The surface this binder covers is a mostly helical patch on a PIN domain-containing protein from Alphaproteobacteria. Leucines, alanines and aromatic rings make up its middle, with polar and charged side chains around the rim.

The target sequence is: MRRSWQKRADIMIAIDTNIVVRYLTGDHPEQSNRARSIVNEQPVFVAVTIALETEWVLRSAYGYSRFESASALRAFCGLPTVNVEDADCIAEALDLVEKSMDFGDALHLTRTAHCDGFVTFDRKLVKTAQAAGRRSVGEA

The starting design, an 85-residue minibinder, is: MVDVEEFLKDPKYREGLEKLYKNQSEEELKEGIKVLLKLAEENGVKVNEDQVFLFLFFLAINKKPKSKEELIEFIKENFKEWFIQ

This is the structural model for those sequences.
Amino acid sequence: MRRSWQKRADIMIAIDTNIVVRYLTGDHPEQSNRARSIVNEQPVFVAVTIALETEWVLRSAYGYSRFESASALRAFCGLPTVNVEDADCIAEALDLVEKSMDFGDALHLTRTAHCDGFVTFDRKLVKTAQAAGRRSVGEA
Amino acid sequence: MVDVEEFLKDPKYREGLEKLYKNQSEEELKEGIKVLLKLAEENGVKVNEDQVFLFLFFLAINKKPKSKEELIEFIKENFKEWFIQ
Repeated sequence: MRRSWQKRADIMIAIDTNIVVRYLTGDHPEQSNRARSIVNEQPVFVAVTIALETEWVLRSAYGYSRFESASALRAFCGLPTVNVEDADCIAEALDLVEKSMDFGDALHLTRTAHCDGFVTFDRKLVKTAQAAGRRSVGEA
Repeated sequence: MVDVEEFLKDPKYREGLEKLYKNQSEEELKEGIKVLLKLAEENGVKVNEDQVFLFLFFLAINKKPKSKEELIEFIKENFKEWFIQ
């Protein structure tokens, strides 16, 4: 049964991680087909936490490499019906992944850019962030 | 409208497609994408670069074509499910 919300001009439907994962992986024929229909037929919204969870699920449950997960997520967020919370921060975070930063870390950094600094115990994160031009990131 | 030459040279897509499609040459991948775009035109479907990339990503991960002929076959077999319904 199709959802009653389809095709309304002033409606935007939030989708969860599983909708995004089914869309990307195609691993469940019926649910993947429905996920693609939902995304293709109407405006959908992806919360920043859903984007974060999706990247992790693709790596941990589906064995995607960091590059594969980031590439899929970047393209998904670029789809014409897909509206993403904090889209600029997510895009910037995906750029940092190309410079070898963990996506979660990158997203934390881009979402706190309004702060005077970012402090972490993770020396690798400090080095990677500073190499990418994020000089306000320091070791605790 | 997707420009196949520019799409395959775009750093946003090129590196991923190279890693995903090790069994096809660049020219073979171009042929597949042209088949895809012709199918889109024939069916009145507008596609952009991200949709093309995600479809090719899906085929590489799930169908794993081993030749140009398999790639084209899988594009034809999966086009309608992916883009129309």

The binder lays helix 4 across the patch, with its L54 in the hydrophobic middle and its F53, F57, F58 and I61 alongside. Binder helix 2 meets target F67 and R74 on one flank, and helix 5 reaches target Y23 and R36 on the other. All structures and binding outcomes here are computed predictions, not measurements. Each variant is made from the incumbent, the best design so far.

The predicted binding call for L54→M is a large loss. The binder's leucine nestles among target Y23, L24, A72, A75, F76 and L79, whereas methionine keeps only Y23, L24 and A75. Binder D50 and F53 lose contacts too. I suspect the branched leucine seats the helix in a way that a longer, more flexible chain cannot. The starting design stays.

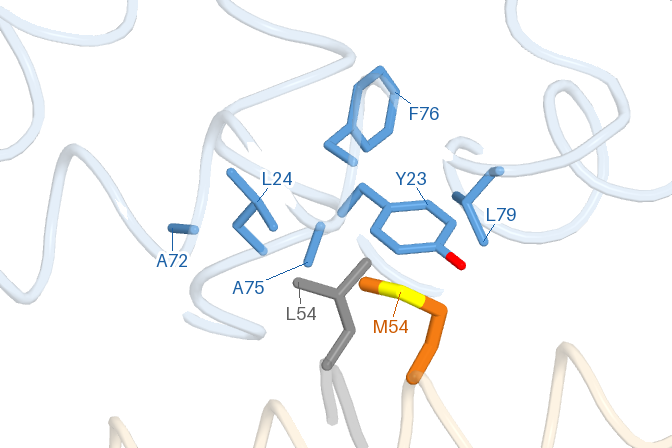
L54→M, with the old side chain in gray, the new one in orange, and target Y23, L24, A72, A75, F76 and L79 in blue. Each close-up shows one of several predicted models, with close polar atoms joined by dashes; the text counts only contacts that most of the models share.

Honestly, the F57→H variant looks like a large improvement in predicted binding. Histidine keeps the phenylalanine's contacts with target Y64, E68 and A72, and adds hydrogen bonds to target S71 and the backbone of E68. A ring with polar nitrogens seems to suit this partly polar border, outweighing the lost contact between binder F58 and target G26. This becomes the incumbent.

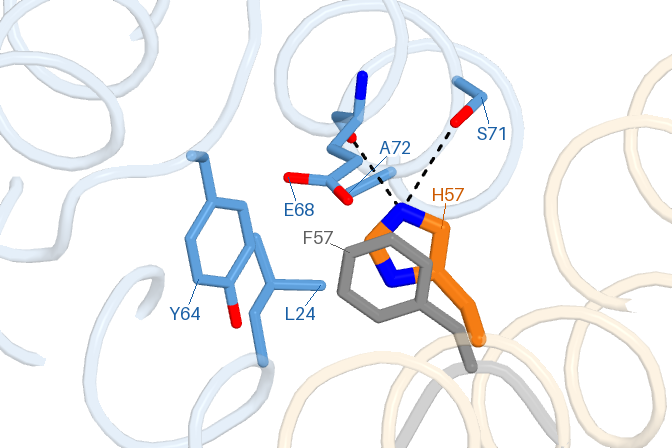
F57→H among target L24, Y64, E68, S71 and A72.

Against the target, F58→Q makes for a much worse predicted binder. The phenylalanine rests against target T25, and with glutamine the binder can no longer be placed reliably. Perhaps the ring supplies a broad nonpolar surface that a flexible amide cannot replace.

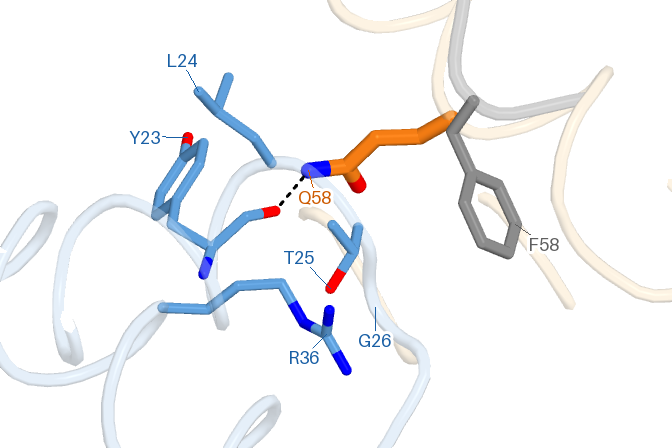
F58→Q with target Y23, L24, T25, G26 and R36.

For E81→T, the computed call is essentially no change. The glutamate only grazes target P29, N33 and R36, and threonine likewise brushes N33 and R36. Neither appears to contribute much, and the incumbent keeps E81.

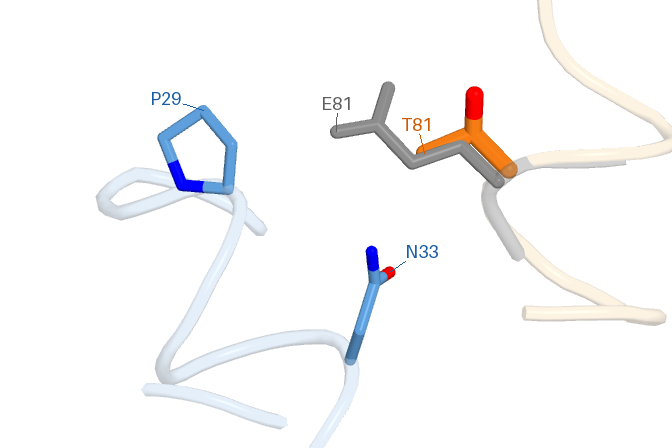
E81→T beside target P29 and N33.

The N62→S variant looks like a big step backward in the prediction. The incumbent's asparagine lightly touches target T25 and Y64. Serine gains a hydrogen bond to the T25 backbone, but binder L54 loses target A72 and F76. My reading is that the helix settles differently, trading central packing for a bond at the edge.

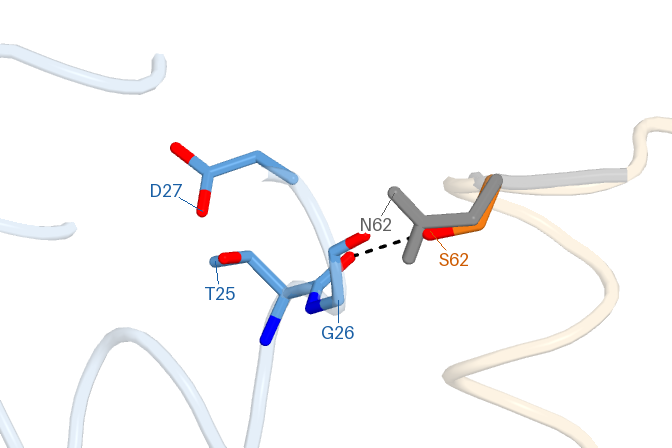
N62→S near target T25, G26 and D27, with the old binder laid onto the new pose.

D50→H + L54→F is expected to make a far worse binder. In the incumbent, D50 lies against target A75 and G78, while L54 fits among target L24, A72, A75, F76 and L79. The variant has no dependable bound arrangement. Phenylalanine may be too bulky for the leucine's place, though I cannot separate that from the histidine's effect.

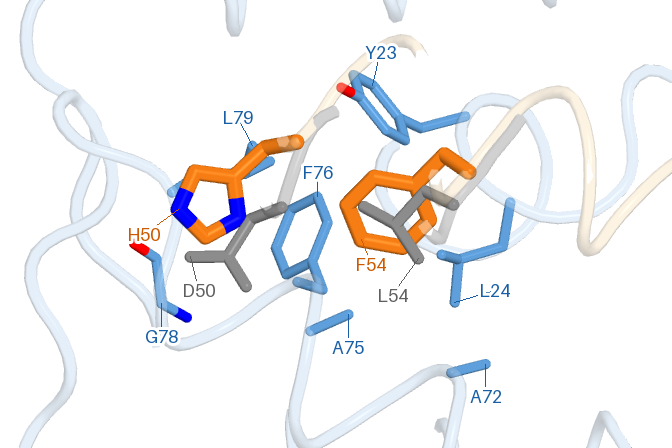
D50→H + L54→F with target Y23, L24, A72, A75, F76, G78 and L79.

The modelled binding call for L20→E is a loss. This helix 2 leucine leans on target F67, while glutamate finds no lasting partner. Binder K19 also leaves F67, and binder L54 loses target A72. New contacts, including binder E15 against F67 and a hydrogen bond from binder H57 to target Y64, apparently do not compensate. The F67 ring probably prefers leucine to a charge here.

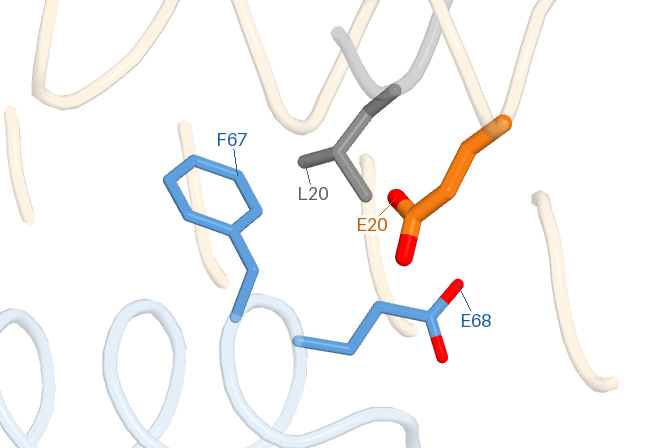
L20→E beside target F67 and E68.

As modelled, L54→W + H57→Y looks like a major step backward. It enlarges both the leucine in the target's hydrophobic middle and the histidine bonded to target E68 and S71, and no convincing complex emerges. Crowding is a reasonable guess, but either change could be responsible.

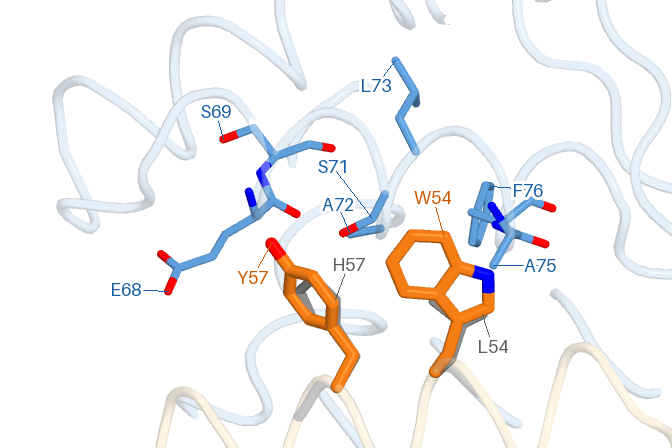
L54→W + H57→Y laid onto the earlier design's pose, with target E68, S69, S71, A72, L73, A75 and F76.

Against the target, N48→F + E81→W makes for a better predicted binder. In a binder loop, N48 only skims target L79 and P80, whereas phenylalanine settles onto P80. On helix 5, tryptophan replaces the loosely engaged glutamate and spreads over target G26, P29, S32, N33 and R36. It hydrogen-bonds to the P29 backbone, and the backbones of binder W81 and W82 bond to target R36.

Aromatic faces often sit well against proline, so either change could help, and this variant alone cannot divide the credit. Both are carried forward with H57 in the new incumbent.

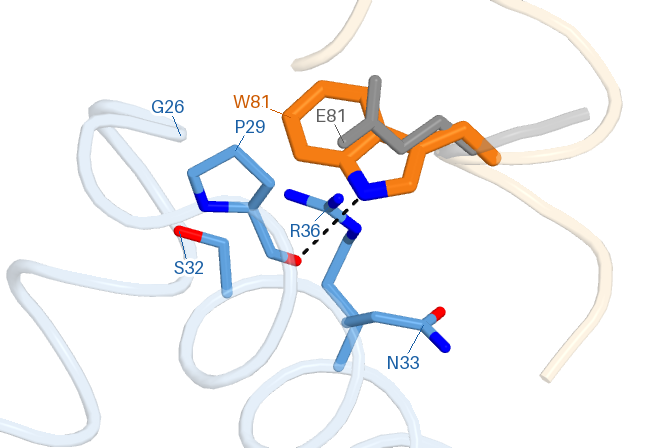
E81→W with target G26, P29, S32, N33 and R36.

The predicted call for K34→E + I61→K is a loss. Binder position 34, on helix 3, has no persistent target contact with either side chain. At binder position 61, lysine keeps the isoleucine's contacts with target Y64 and E68 and adds a salt bridge to E68. That bridge may not repay the cost of partly burying a charge, or the charge reversal at 34 may unsettle the binder itself.

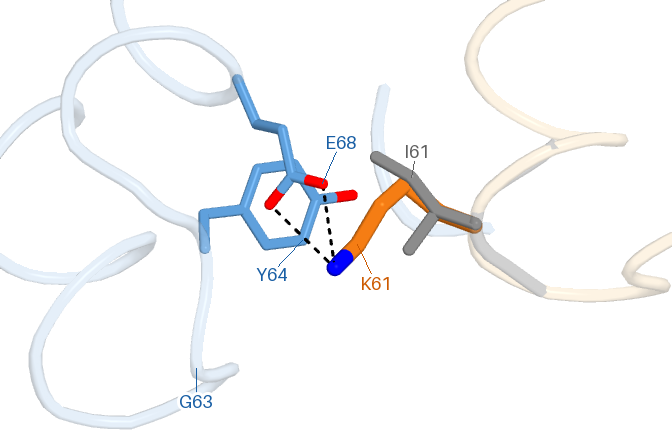
I61→K beside target G63, Y64 and E68.

Honestly, F58→Q + W82→F looks like a severe setback for predicted binding. The incumbent's F58 contacts target T25, and its W82 lies against target R36 with a backbone hydrogen bond. The variant finds no trustworthy placement. F58→Q was already damaging in an earlier incumbent, so this says little about phenylalanine at 82.

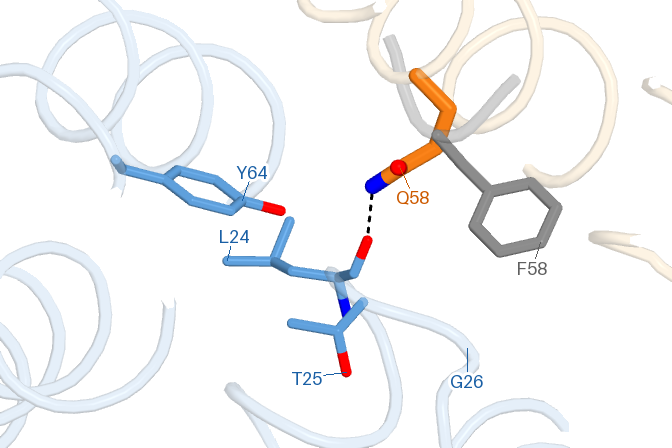
F58→Q with target L24, T25, G26 and Y64.

On its own, I61→K makes for a much worse binder in the calculation. With the isoleucine gone from target Y64 and E68, the complex cannot be modelled with confidence. Lysine is therefore harmful without K34→E, which suggests this spot favors a nonpolar side chain. The contacts do not explain why the pair fares less badly.

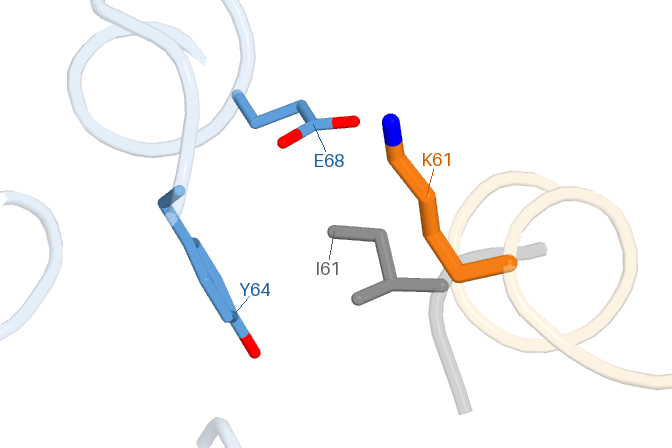
I61→K laid onto the earlier design's pose, beside target Y64 and E68.

The computed call for H57→F is a large loss. Restoring phenylalanine removes the ring nitrogens that allow bonding to target S71 and the E68 backbone, and the binder's position becomes uncertain. Even with F48 and W81 present, the design appears to depend on its histidine.

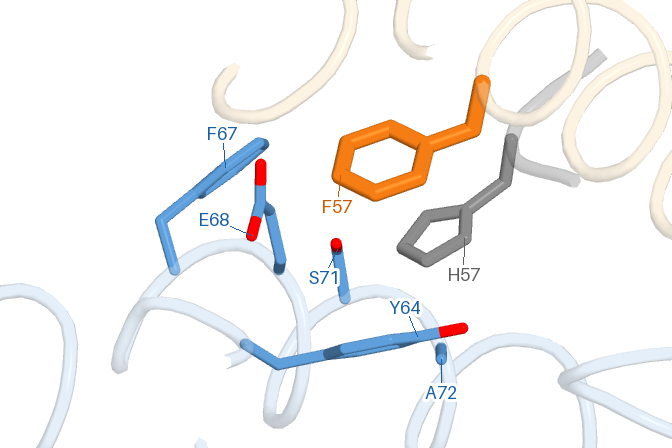
H57→F laid onto the earlier design's pose, with target Y64, F67, E68, S71 and A72.

The Q85→Y variant looks like a wash in the prediction. The binder's terminal glutamine lies along target R36 and S37, while tyrosine merely brushes target N33. Giving up those contacts seems to cost little here, but nothing is gained and Q85 stays.

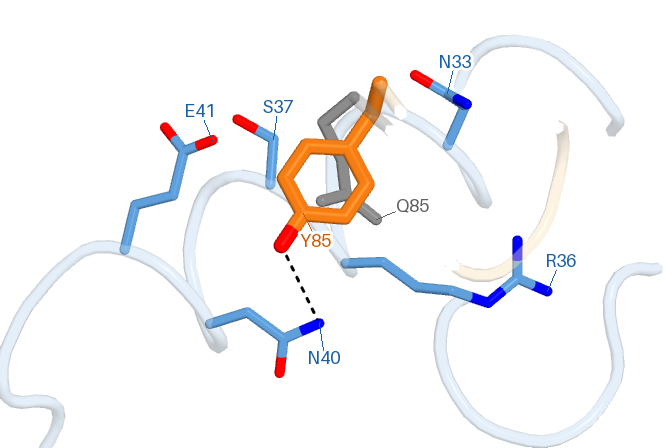
Q85→Y near target N33, R36, S37, N40 and E41.

Against the target, H57→F + W81→S makes for a worse predicted binder. Phenylalanine still touches target Y64, E68 and A72, but lacks the histidine's hydrogen bonds. Serine keeps only a faint touch on target N33 and R36 from the tryptophan's broad footprint. Binder L20 leaves target F67, and binder W82 gains target Y23 while losing its bond to R36. The loss is milder than with H57→F alone, for no reason I can see in the contacts.

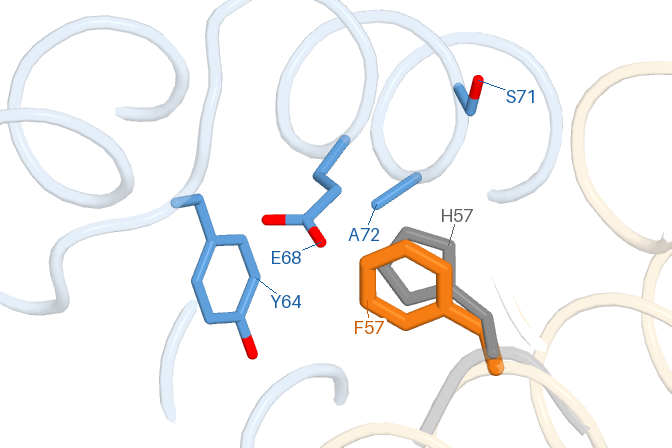
H57→F among target Y64, E68, S71 and A72.

For F48→A + F53→V, the predicted call is a heavy loss. Binder F48 covers target P80, and binder F53 covers target S71 and A75. With both rings replaced by small side chains, no reliable binding mode remains. Lost nonpolar coverage is the likely cause, though the share of each position is unknown.

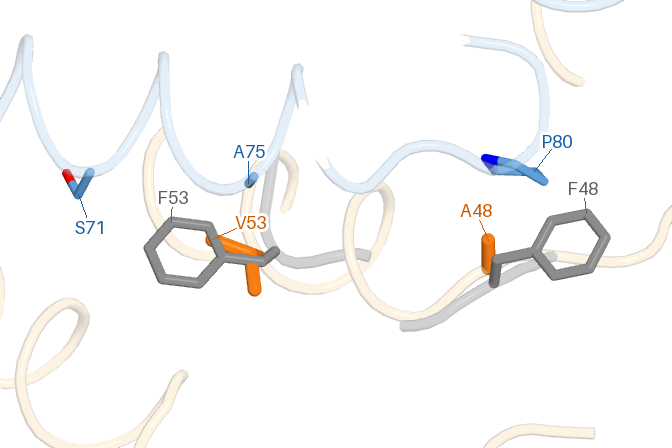
F48→A + F53→V laid onto the earlier design's pose, with target S71, A75 and P80.

By itself, W81→S looks like a wash for computed binding. Serine gives up the tryptophan's packing and hydrogen bonds, only grazing target N33 and R36, and binder W82 loses its backbone bond to R36. That extensive footprint is apparently dispensable. I infer that N48→F supplied much of the earlier paired gain, and that H57→F drove the loss when combined with this serine. The incumbent keeps W81.

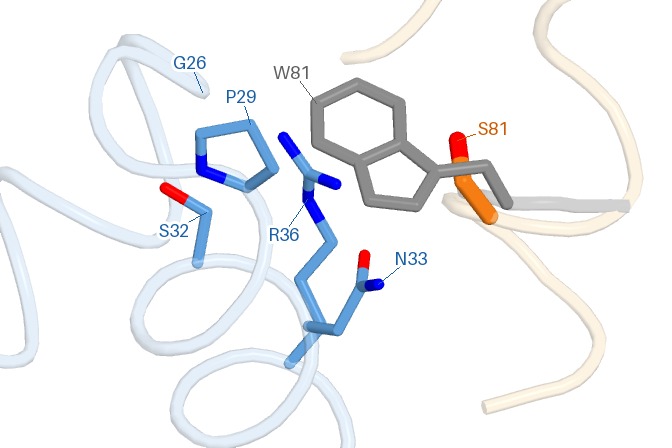
W81→S with target G26, P29, S32, N33 and R36.

Q85→N is predicted to make a far worse binder. The glutamine contacts target R36 and S37, and shortening it by a methylene leaves the binder without a credible placement. Since tyrosine lost the same contacts harmlessly, they do not explain this result, and the change is dropped.

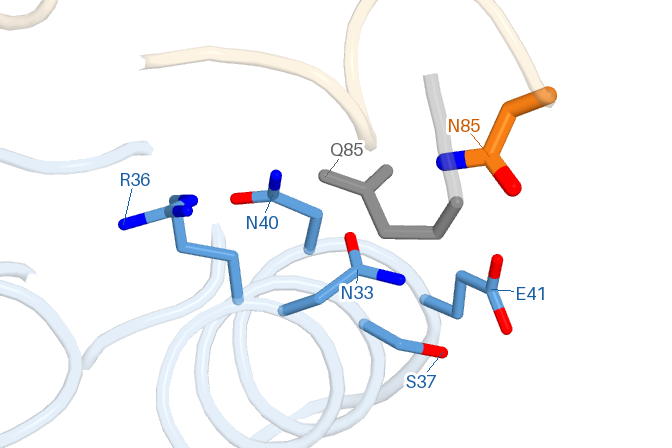
Q85→N laid onto the earlier design's pose, near target N33, R36, S37, N40 and E41.

The best design overall carries N48→F + F57→H + E81→W. It is predicted to bind far better than the start, with a confidently modelled interface.

Its sequence is: MVDVEEFLKDPKYREGLEKLYKNQSEEELKEGIKVLLKLAEENGVKVFEDQVFLFLHFLAINKKPKSKEELIEFIKENFKWWFIQ

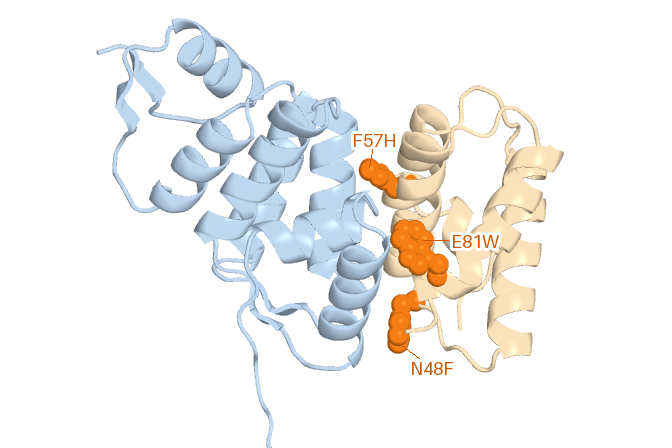
The whole final complex, with the target in pale blue, the binder in pale orange, and the side chains that differ from the start as orange spheres.

What the predictions favor against this target is a closely fitted, mostly nonpolar helix 4. Binder position 54 does best with leucine over target L24, A72, A75, F76 and L79. Binder position 57 gives the clearest lesson: histidine keeps a ring's packing while hydrogen-bonding to target S71 and the E68 backbone. Beside it, binder F58 and I61 are preferred to the polar or charged replacements tried.

On the flanks, the predictions favor binder L20 against target F67, and probably aromatic rings at binder 48 and 53, although those were only changed in pairs. Binder position 81 is permissive, however extensive the tryptophan's contacts look, and position 85 accepts glutamine or tyrosine but not asparagine. They argue against reshaping or enlarging the binder's L54, putting glutamate at 20 or lysine at 61, and shortening N62 to serine. A new hydrogen bond or salt bridge is no guarantee of a predicted gain, so check what happens to the central packing and whether a charge has displaced a nonpolar contact.